An arginine near the tip of the target's chain gives this site a long, positively charged handle, close to an acidic loop and a patch of leucines. The target is a ParB/Sulfiredoxin domain-containing protein from Burkholderiales, possibly a single domain of it, and the binder is an antibody Fv.

Target sequence: MREERLDPLLVQLVAQGATLEESHRDGRRYTLIAGHQRLPISAVLGVKLEREGHIRPLCRLSSKTLWVASN

Starting design: VH: EVQLLESGGGLVQPGGSLRLSCAASGFTFGLYLMSWVRQAPGKGLEWVSTIESFNNKTYDAESVKGRFTISRDNSKNTLYLQMNSLRAEDTAVYYCAKIDVNFYDPDSESALRPWGQGTLVTVSS VL: QSALTQPRSVSGSPGQSVTISCTGTRSDIEDNDYISWYQQHPGKAPKVIIYDVSYRSSGVPDRFSGSKSGNTASLTISGLQAEDEADYYCSARVLTKFLFGGGTKVTVL

Predicted complex (target, then binder):
């Protein structure tokens, strides 16, 4: 029942150069890619990162969008 | 069952070194940030060090910076704390703890959960 | 010296309520959602009982509640029971670092 808020830690990870992969196939699915690791991110947090201006699109493909830190 | 088990504590003289280990099981170790927290006898909890899951970036308390080094080996599900230049004030039970932050799992608690049972380090002449 | 200030001890009779305060800075408490409380019985590791200010950890009875107002977080134990006698620590997670209060001993009279 907790409202899902943007954890500043997630914002920091994105700012450190992690890439966010958005899959379009089965709804919005976001994956944070940092070094050799892949971490699934809730769709709510993925949308909030975009809405609050923390990520920008790097490229758009037919089945996915890659996002990087704004700035 | 998620479990953390510390080892490597003991008696050491001031100026000495010790390496602590924390064996992890029951979860995907490489996905979680990990911390060491210590507690001197009869005293409160003091955060010591944190290591990130992705890039092994580390963060140390000022009281241990330059003397202690947190590290991890994800292939062995093990967290380490290398303690050098030990002082009497480093005497404490050292706990390994998982930072229960998972940006996909709504059941994560964003706190230190679980904790190991601790390993005692005594720095005495 | 602890980054967060807690009373050293509080006491109550069985069935009563006790409240433990935890005071910090605006950035550590008022503007921070990641406030937790840990219970520690003698000789045992700490165990989280409250996270995100007011949410009970899995398996924690509903007589434990958390709140905050301004720079002060509070843990309230209602319906005090003998097994609640323990040390309690508040904590603030700031990114990857943890601040702790000095701890409060709860005594059940």

Binder residues carry H: or L: for the heavy or light chain, numbered sequentially along each, and target residues have no prefix. All structures here are predicted, and every verdict on binding is computed from them rather than measured. Each variant is built on and compared with the working design, the best so far.

## Variant 1: Three tyrosines

What do H:Y59N, H:Y104F and L:Y55E do together? Predicted affinity falls. In the starting design, H:Y104 in CDR-H3 rests on P40 and I41, L:Y55 in CDR-L2 lies against R2, and H:Y59 in CDR-H2 grazes Q12 and Q16. The variant cannot be placed confidently, and no single substitution can be blamed.

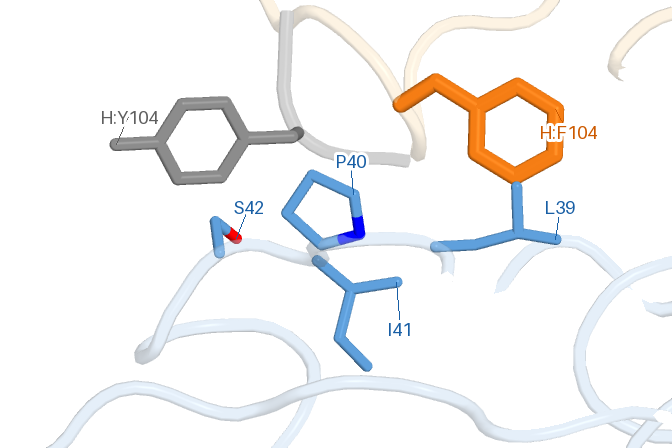
H:Y104F near L39, P40, I41 and S42, with the old side chain gray, the new one orange and the target blue, as in all close-ups. The close-ups each come from a single predicted structure, whose polar contacts are dashed; a bond that most other predictions lack is treated as absent in the text.

## Variant 2: Valine at H:104

How does H:Y104V fare alone? It is predicted to be deleterious. No reliable binding pose emerges. Valine is hydrophobic but short, so it probably cannot cover P40 and I41 as the ring does.

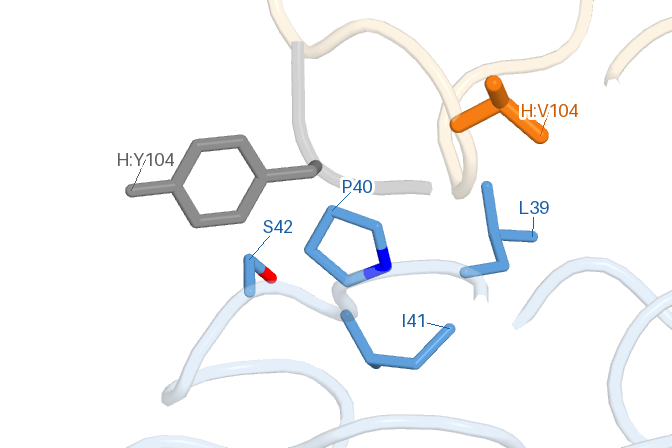
H:Y104V, overlaid on the earlier pose, beside P40 and I41.

## Variant 3: Methionine at H:103

Can H:F103M stand in for the neighboring ring? Predicted affinity falls sharply. H:F103 nestles among D7, L9, L10, L39, I41 and L45, and its backbone hydrogen-bonds to that of S42. With methionine the pose is uncertain, suggesting that this largely hydrophobic pocket needs a broad, rigid filler.

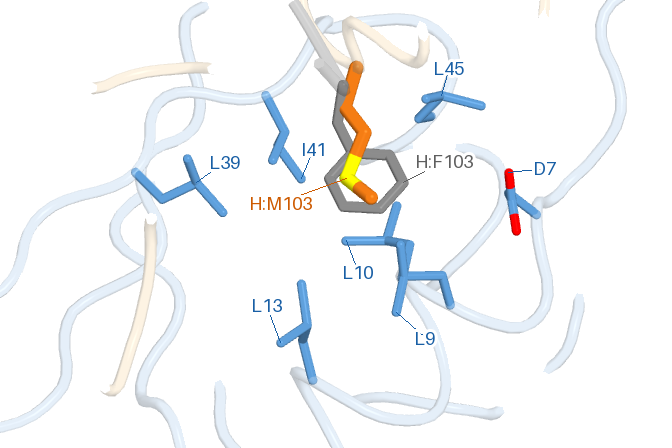
H:F103M among D7, L9, L10, L13, L39, I41 and L45.

## Variant 4: Phenylalanine at L:95

What about L:L95F in CDR-L3? The substitution is predicted to be strongly deleterious. The leucine sits against P8 and Q12 on a target helix. A bulkier ring may not fit there, though the variant yields no dependable structure to show a clash.

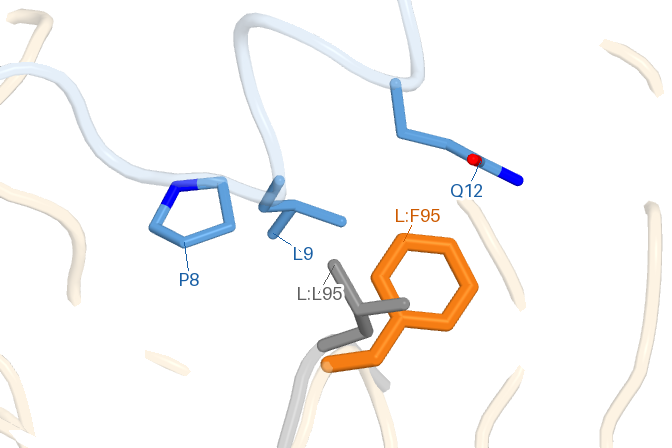
L:L95F next to P8, L9 and Q12.

## Variant 5: Asparagine at L:93

What follows from L:R93N, also in CDR-L3? Predicted affinity falls a long way. The arginine forms a salt bridge with D7. Asparagine is shorter and uncharged, which plausibly explains why the complex no longer has a convincing pose.

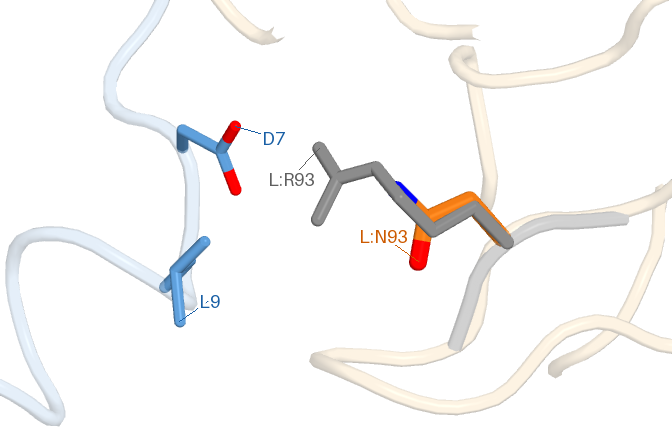
L:R93N, overlaid on the earlier pose, near D7 and L9.

## Variant 6: Arginine at H:104

Does H:Y104R suit this position? It is predicted to be highly deleterious. The tyrosine's contact with P40 and I41 gives way to an unsettled model. Arginine has reach, but its charge is probably a poor match for these nonpolar side chains.

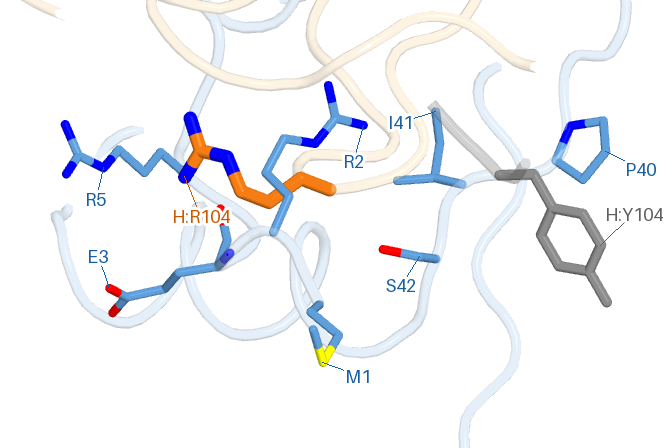
H:Y104R, overlaid on the earlier pose, with R2, R5, P40 and I41.

## Variant 7: Glutamate at L:52

What does L:D52E do in CDR-L2? Predicted affinity rises. The aspartate lies against R2 and forms a salt bridge with it. Glutamate keeps both interactions and also pairs with R5, presumably because its extra methylene extends the reach of the same charge. This variant becomes the working design.

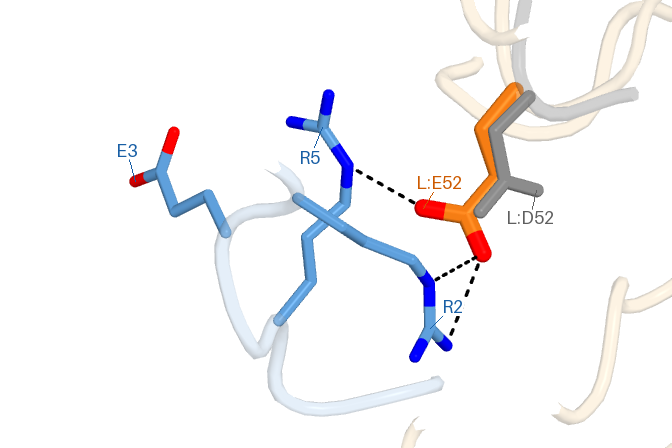
L:D52E beside R2, E3 and R5.

## Variant 8: CDR-H3 and CDR-L1

How do H:F103L, L:D33S and L:Y34W perform? Together they are predicted to be very deleterious. The set shrinks the pocket-filling H:F103, removes the acid that pairs L:D33 with R5, and enlarges the L:Y34 ring beside D7. Any of these could account for the uncertain docking.

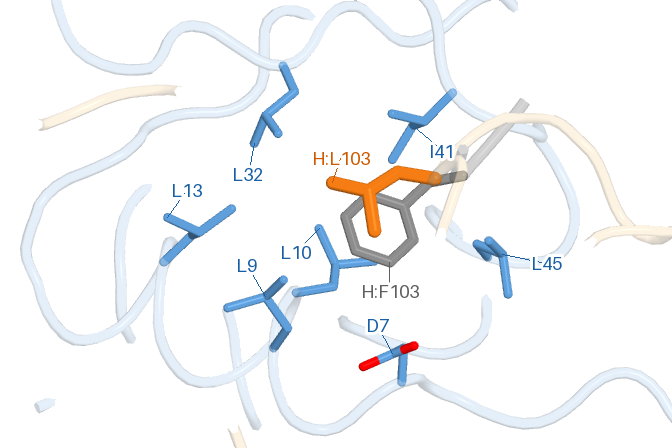
H:F103L among D7, L9, L10, L13, L32, I41 and L45.

## Variant 9: Three loops

What happens with H:F54M, H:D105Y and L:Y34E? Predicted affinity falls steeply. H:F54 in CDR-H2 normally covers L13, L32, A34, Q37 and L39, while H:D105 only brushes R2. Losing that ring could hurt, as could placing an acid at L:34 beside D7, but the unreliable model cannot separate the causes.

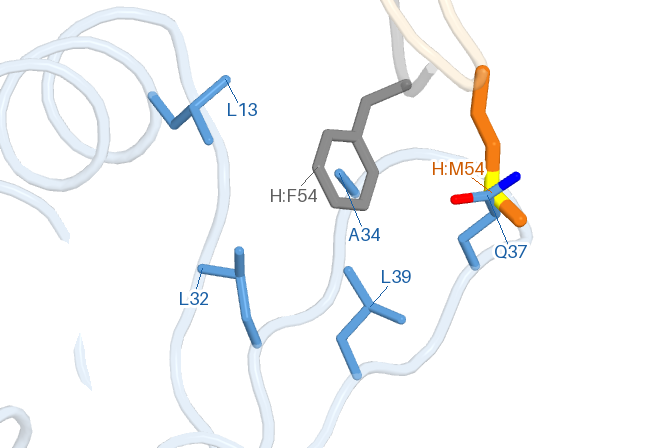
H:F54M, overlaid on the earlier pose, with L13, L32, A34, Q37 and L39.

## Variant 10: Aspartate at H:104

And the opposite charge, H:Y104D? It is predicted to be strongly deleterious. Aspartate offers P40 and I41 little nonpolar surface, and no trustworthy pose results. Both charged replacements cost more than valine, consistent with a position that needs hydrophobic bulk.

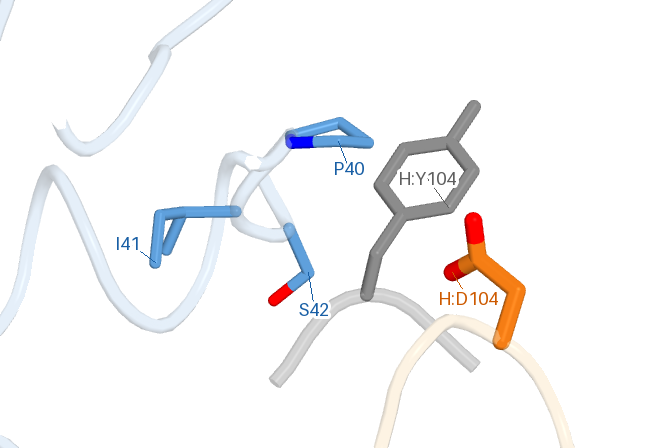
H:Y104D, overlaid on the earlier pose, near P40, I41 and S42.

## Variant 11: Alanine, lysine and isoleucine

What comes of H:S53A, L:Y34K and L:Y55I? Predicted affinity falls heavily. H:S53 hardly meets Q37, but L:Y34 rests on D7, and L:Y55 now both contacts R2 and hydrogen-bonds to the E3 backbone. The lost tyrosines are plausible culprits, although neither is isolated and the new arrangement is unresolved.

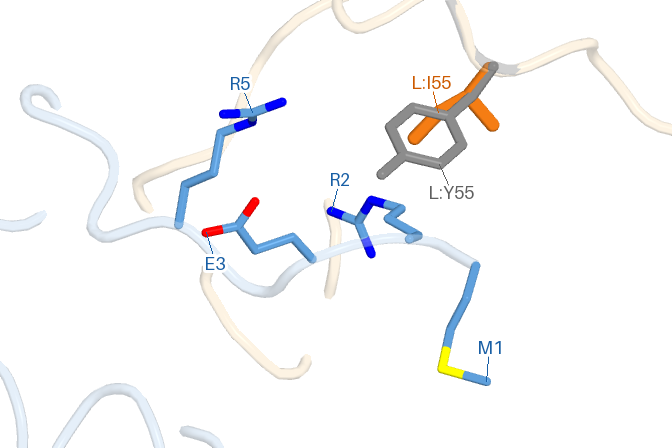
L:Y55I, overlaid on the earlier pose, with M1, R2, E3 and R5.

## Variant 12: Lysine at H:59

Does H:Y59K make a difference? It is predicted to be neutral. The tyrosine only skims Q12 and Q16, and lysine finds no lasting partner, so this position seems to contribute little. The working design keeps tyrosine.

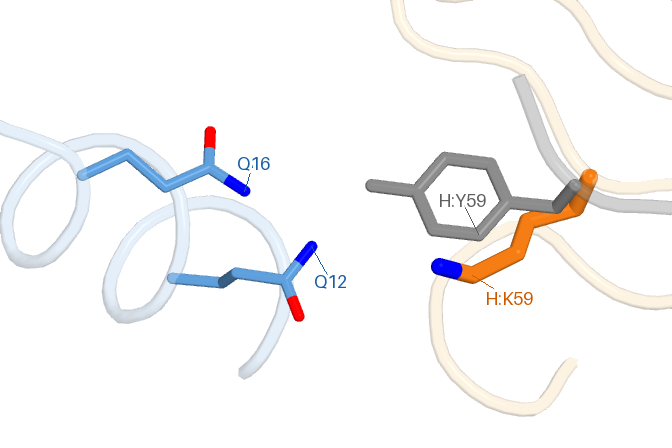
H:Y59K near Q12 and Q16.

## Variant 13: Arginine at H:55

How does H:N55R fare in CDR-H2? It is predicted to be beneficial. The asparagine, hydrogen-bonded to Q16 at the start, is barely in contact with it in the working design. Arginine makes a hydrogen bond to Q16, probably helped by its length, and is carried forward.

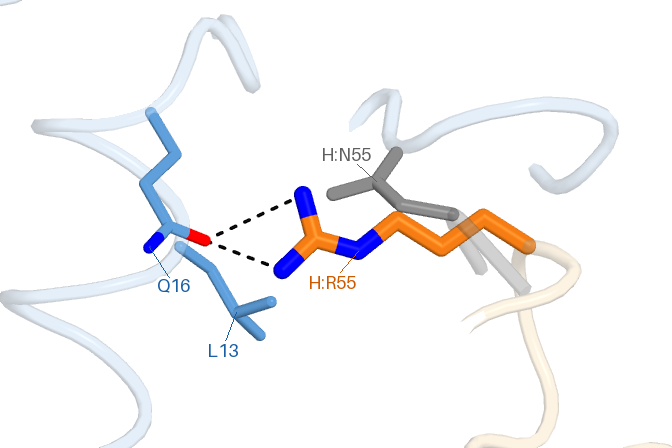
H:N55R beside L13 and Q16.

## Variant 14: Glutamate, glutamine and aspartate

What is the effect of H:S53E, H:F103Q and L:E52D? Predicted affinity falls markedly. H:S53 by now makes a backbone hydrogen bond to Q37, H:F103 fills the leucine-rich pocket, and L:E52 bridges R2 and R5. A polar amide in the pocket and a shorter acid at L:52 both look costly, but the pose is doubtful and their shares are unknown.

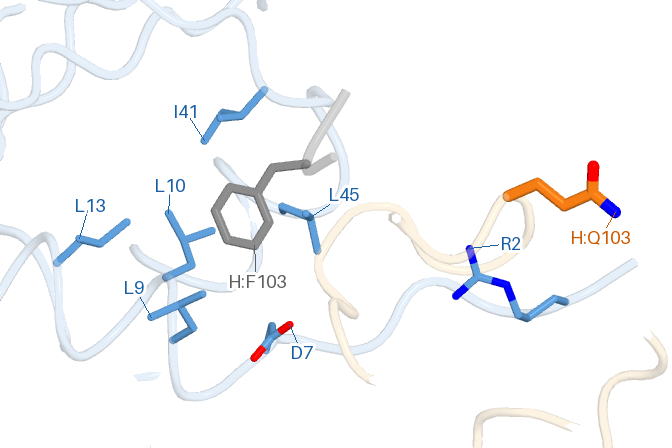
H:F103Q, overlaid on the earlier pose, among L9, L10, L13, I41 and L45.

## Variant 15: CDR-H1 and CDR-H2

What do H:L31D, H:L33Y and H:S53L bring? Predicted affinity rises. Where the leucines only grazed the target, H:D31 now sits against L39 and H:Y33 against L9. H:L53 keeps the backbone hydrogen bond to Q37. Nearby, H:V101 gains contact with L9 and H:F103 with L13 and L39, while H:R55 loses its bond to Q16.

Closer packing around the target's leucines may outweigh that loss, though no one substitution can take the credit. All three enter the working design.

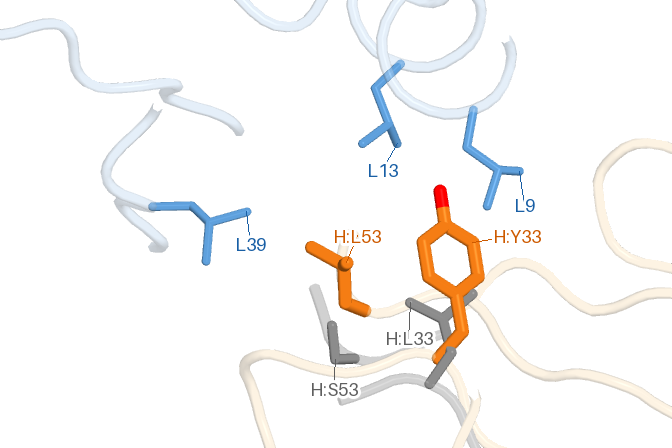
H:S53L and H:L33Y with L9, L13 and L39.

## Variant 16: Glutamate at H:107

What does lengthening another acid, H:D107E in CDR-H3, do? Predicted affinity is essentially unchanged. Both residues remain at the fringe of R2, so extra length apparently helps only when it brings a partner within reach. The aspartate stays.

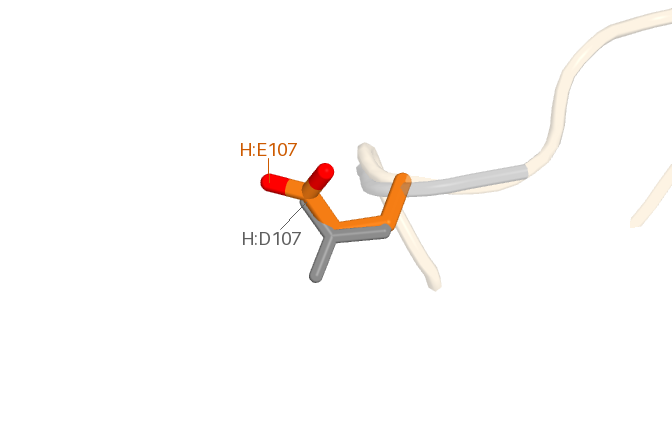
H:D107E, with no target residue close enough to draw.

## Variant 17: Valine at L:34

How does L:Y34V fare on its own? It is predicted to be severely deleterious. The tyrosine lies across D7 and P8, and with valine the binder has no well-defined placement. The small, branched side chain probably cannot replace the ring's flat surface.

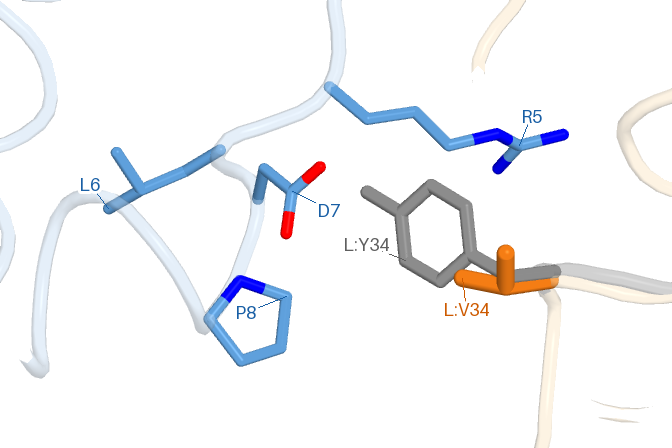
L:Y34V, overlaid on the earlier pose, near R5, L6, D7 and P8.

## What the target wants

The best design is variant 15, which carries L:D52E, H:N55R, H:L31D, H:L33Y and H:S53L. Its predicted affinity is far above that of the start, and its interface is modelled with moderate confidence.

Final design: VH: EVQLLESGGGLVQPGGSLRLSCAASGFTFGDYYMSWVRQAPGKGLEWVSTIELFRNKTYDAESVKGRFTISRDNSKNTLYLQMNSLRAEDTAVYYCAKIDVNFYDPDSESALRPWGQGTLVTVSS VL: QSALTQPRSVSGSPGQSVTISCTGTRSDIEDNDYISWYQQHPGKAPKVIIYEVSYRSSGVPDRFSGSKSGNTASLTISGLQAEDEADYYCSARVLTKFLFGGGTKVTVL

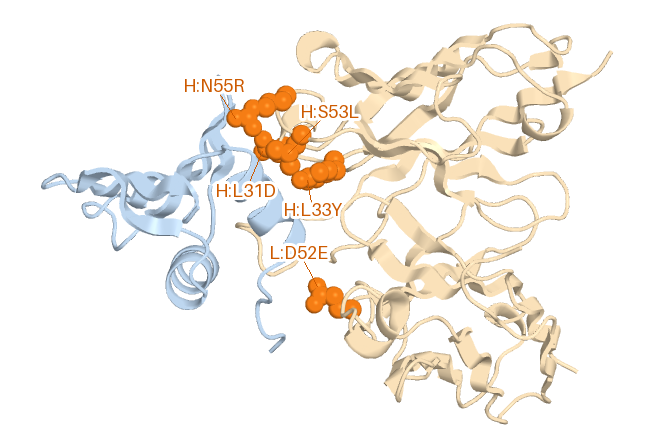
The whole final complex, with the target pale blue, the binder pale orange and side chains that differ from the start as orange spheres.

The predictions favor aromatic rings on the target's nonpolar surfaces: H:F103 in the leucine-rich pocket, H:Y104 on P40 and I41, and L:Y34 on D7 and P8. H:F54 and H:Y33 extend this cover to L13, L32 and L9, though neither is tested alone.

They also favor well-placed charges and long polar side chains: L:R93 against D7, glutamate at L:52 reaching R2 and R5, and arginine at H:55, which bonds to the Q16 backbone in the final model. L:D33 adds a salt bridge to R5, and L:Y55 rests on R2.

On these predictions, avoid methionine at H:103, valine at H:104 or L:34, a charge at H:104, phenylalanine in place of L:L95 and the loss of the L:R93 charge. The peripheral H:59 and H:107 tolerate the substitutions tried but gain nothing from them.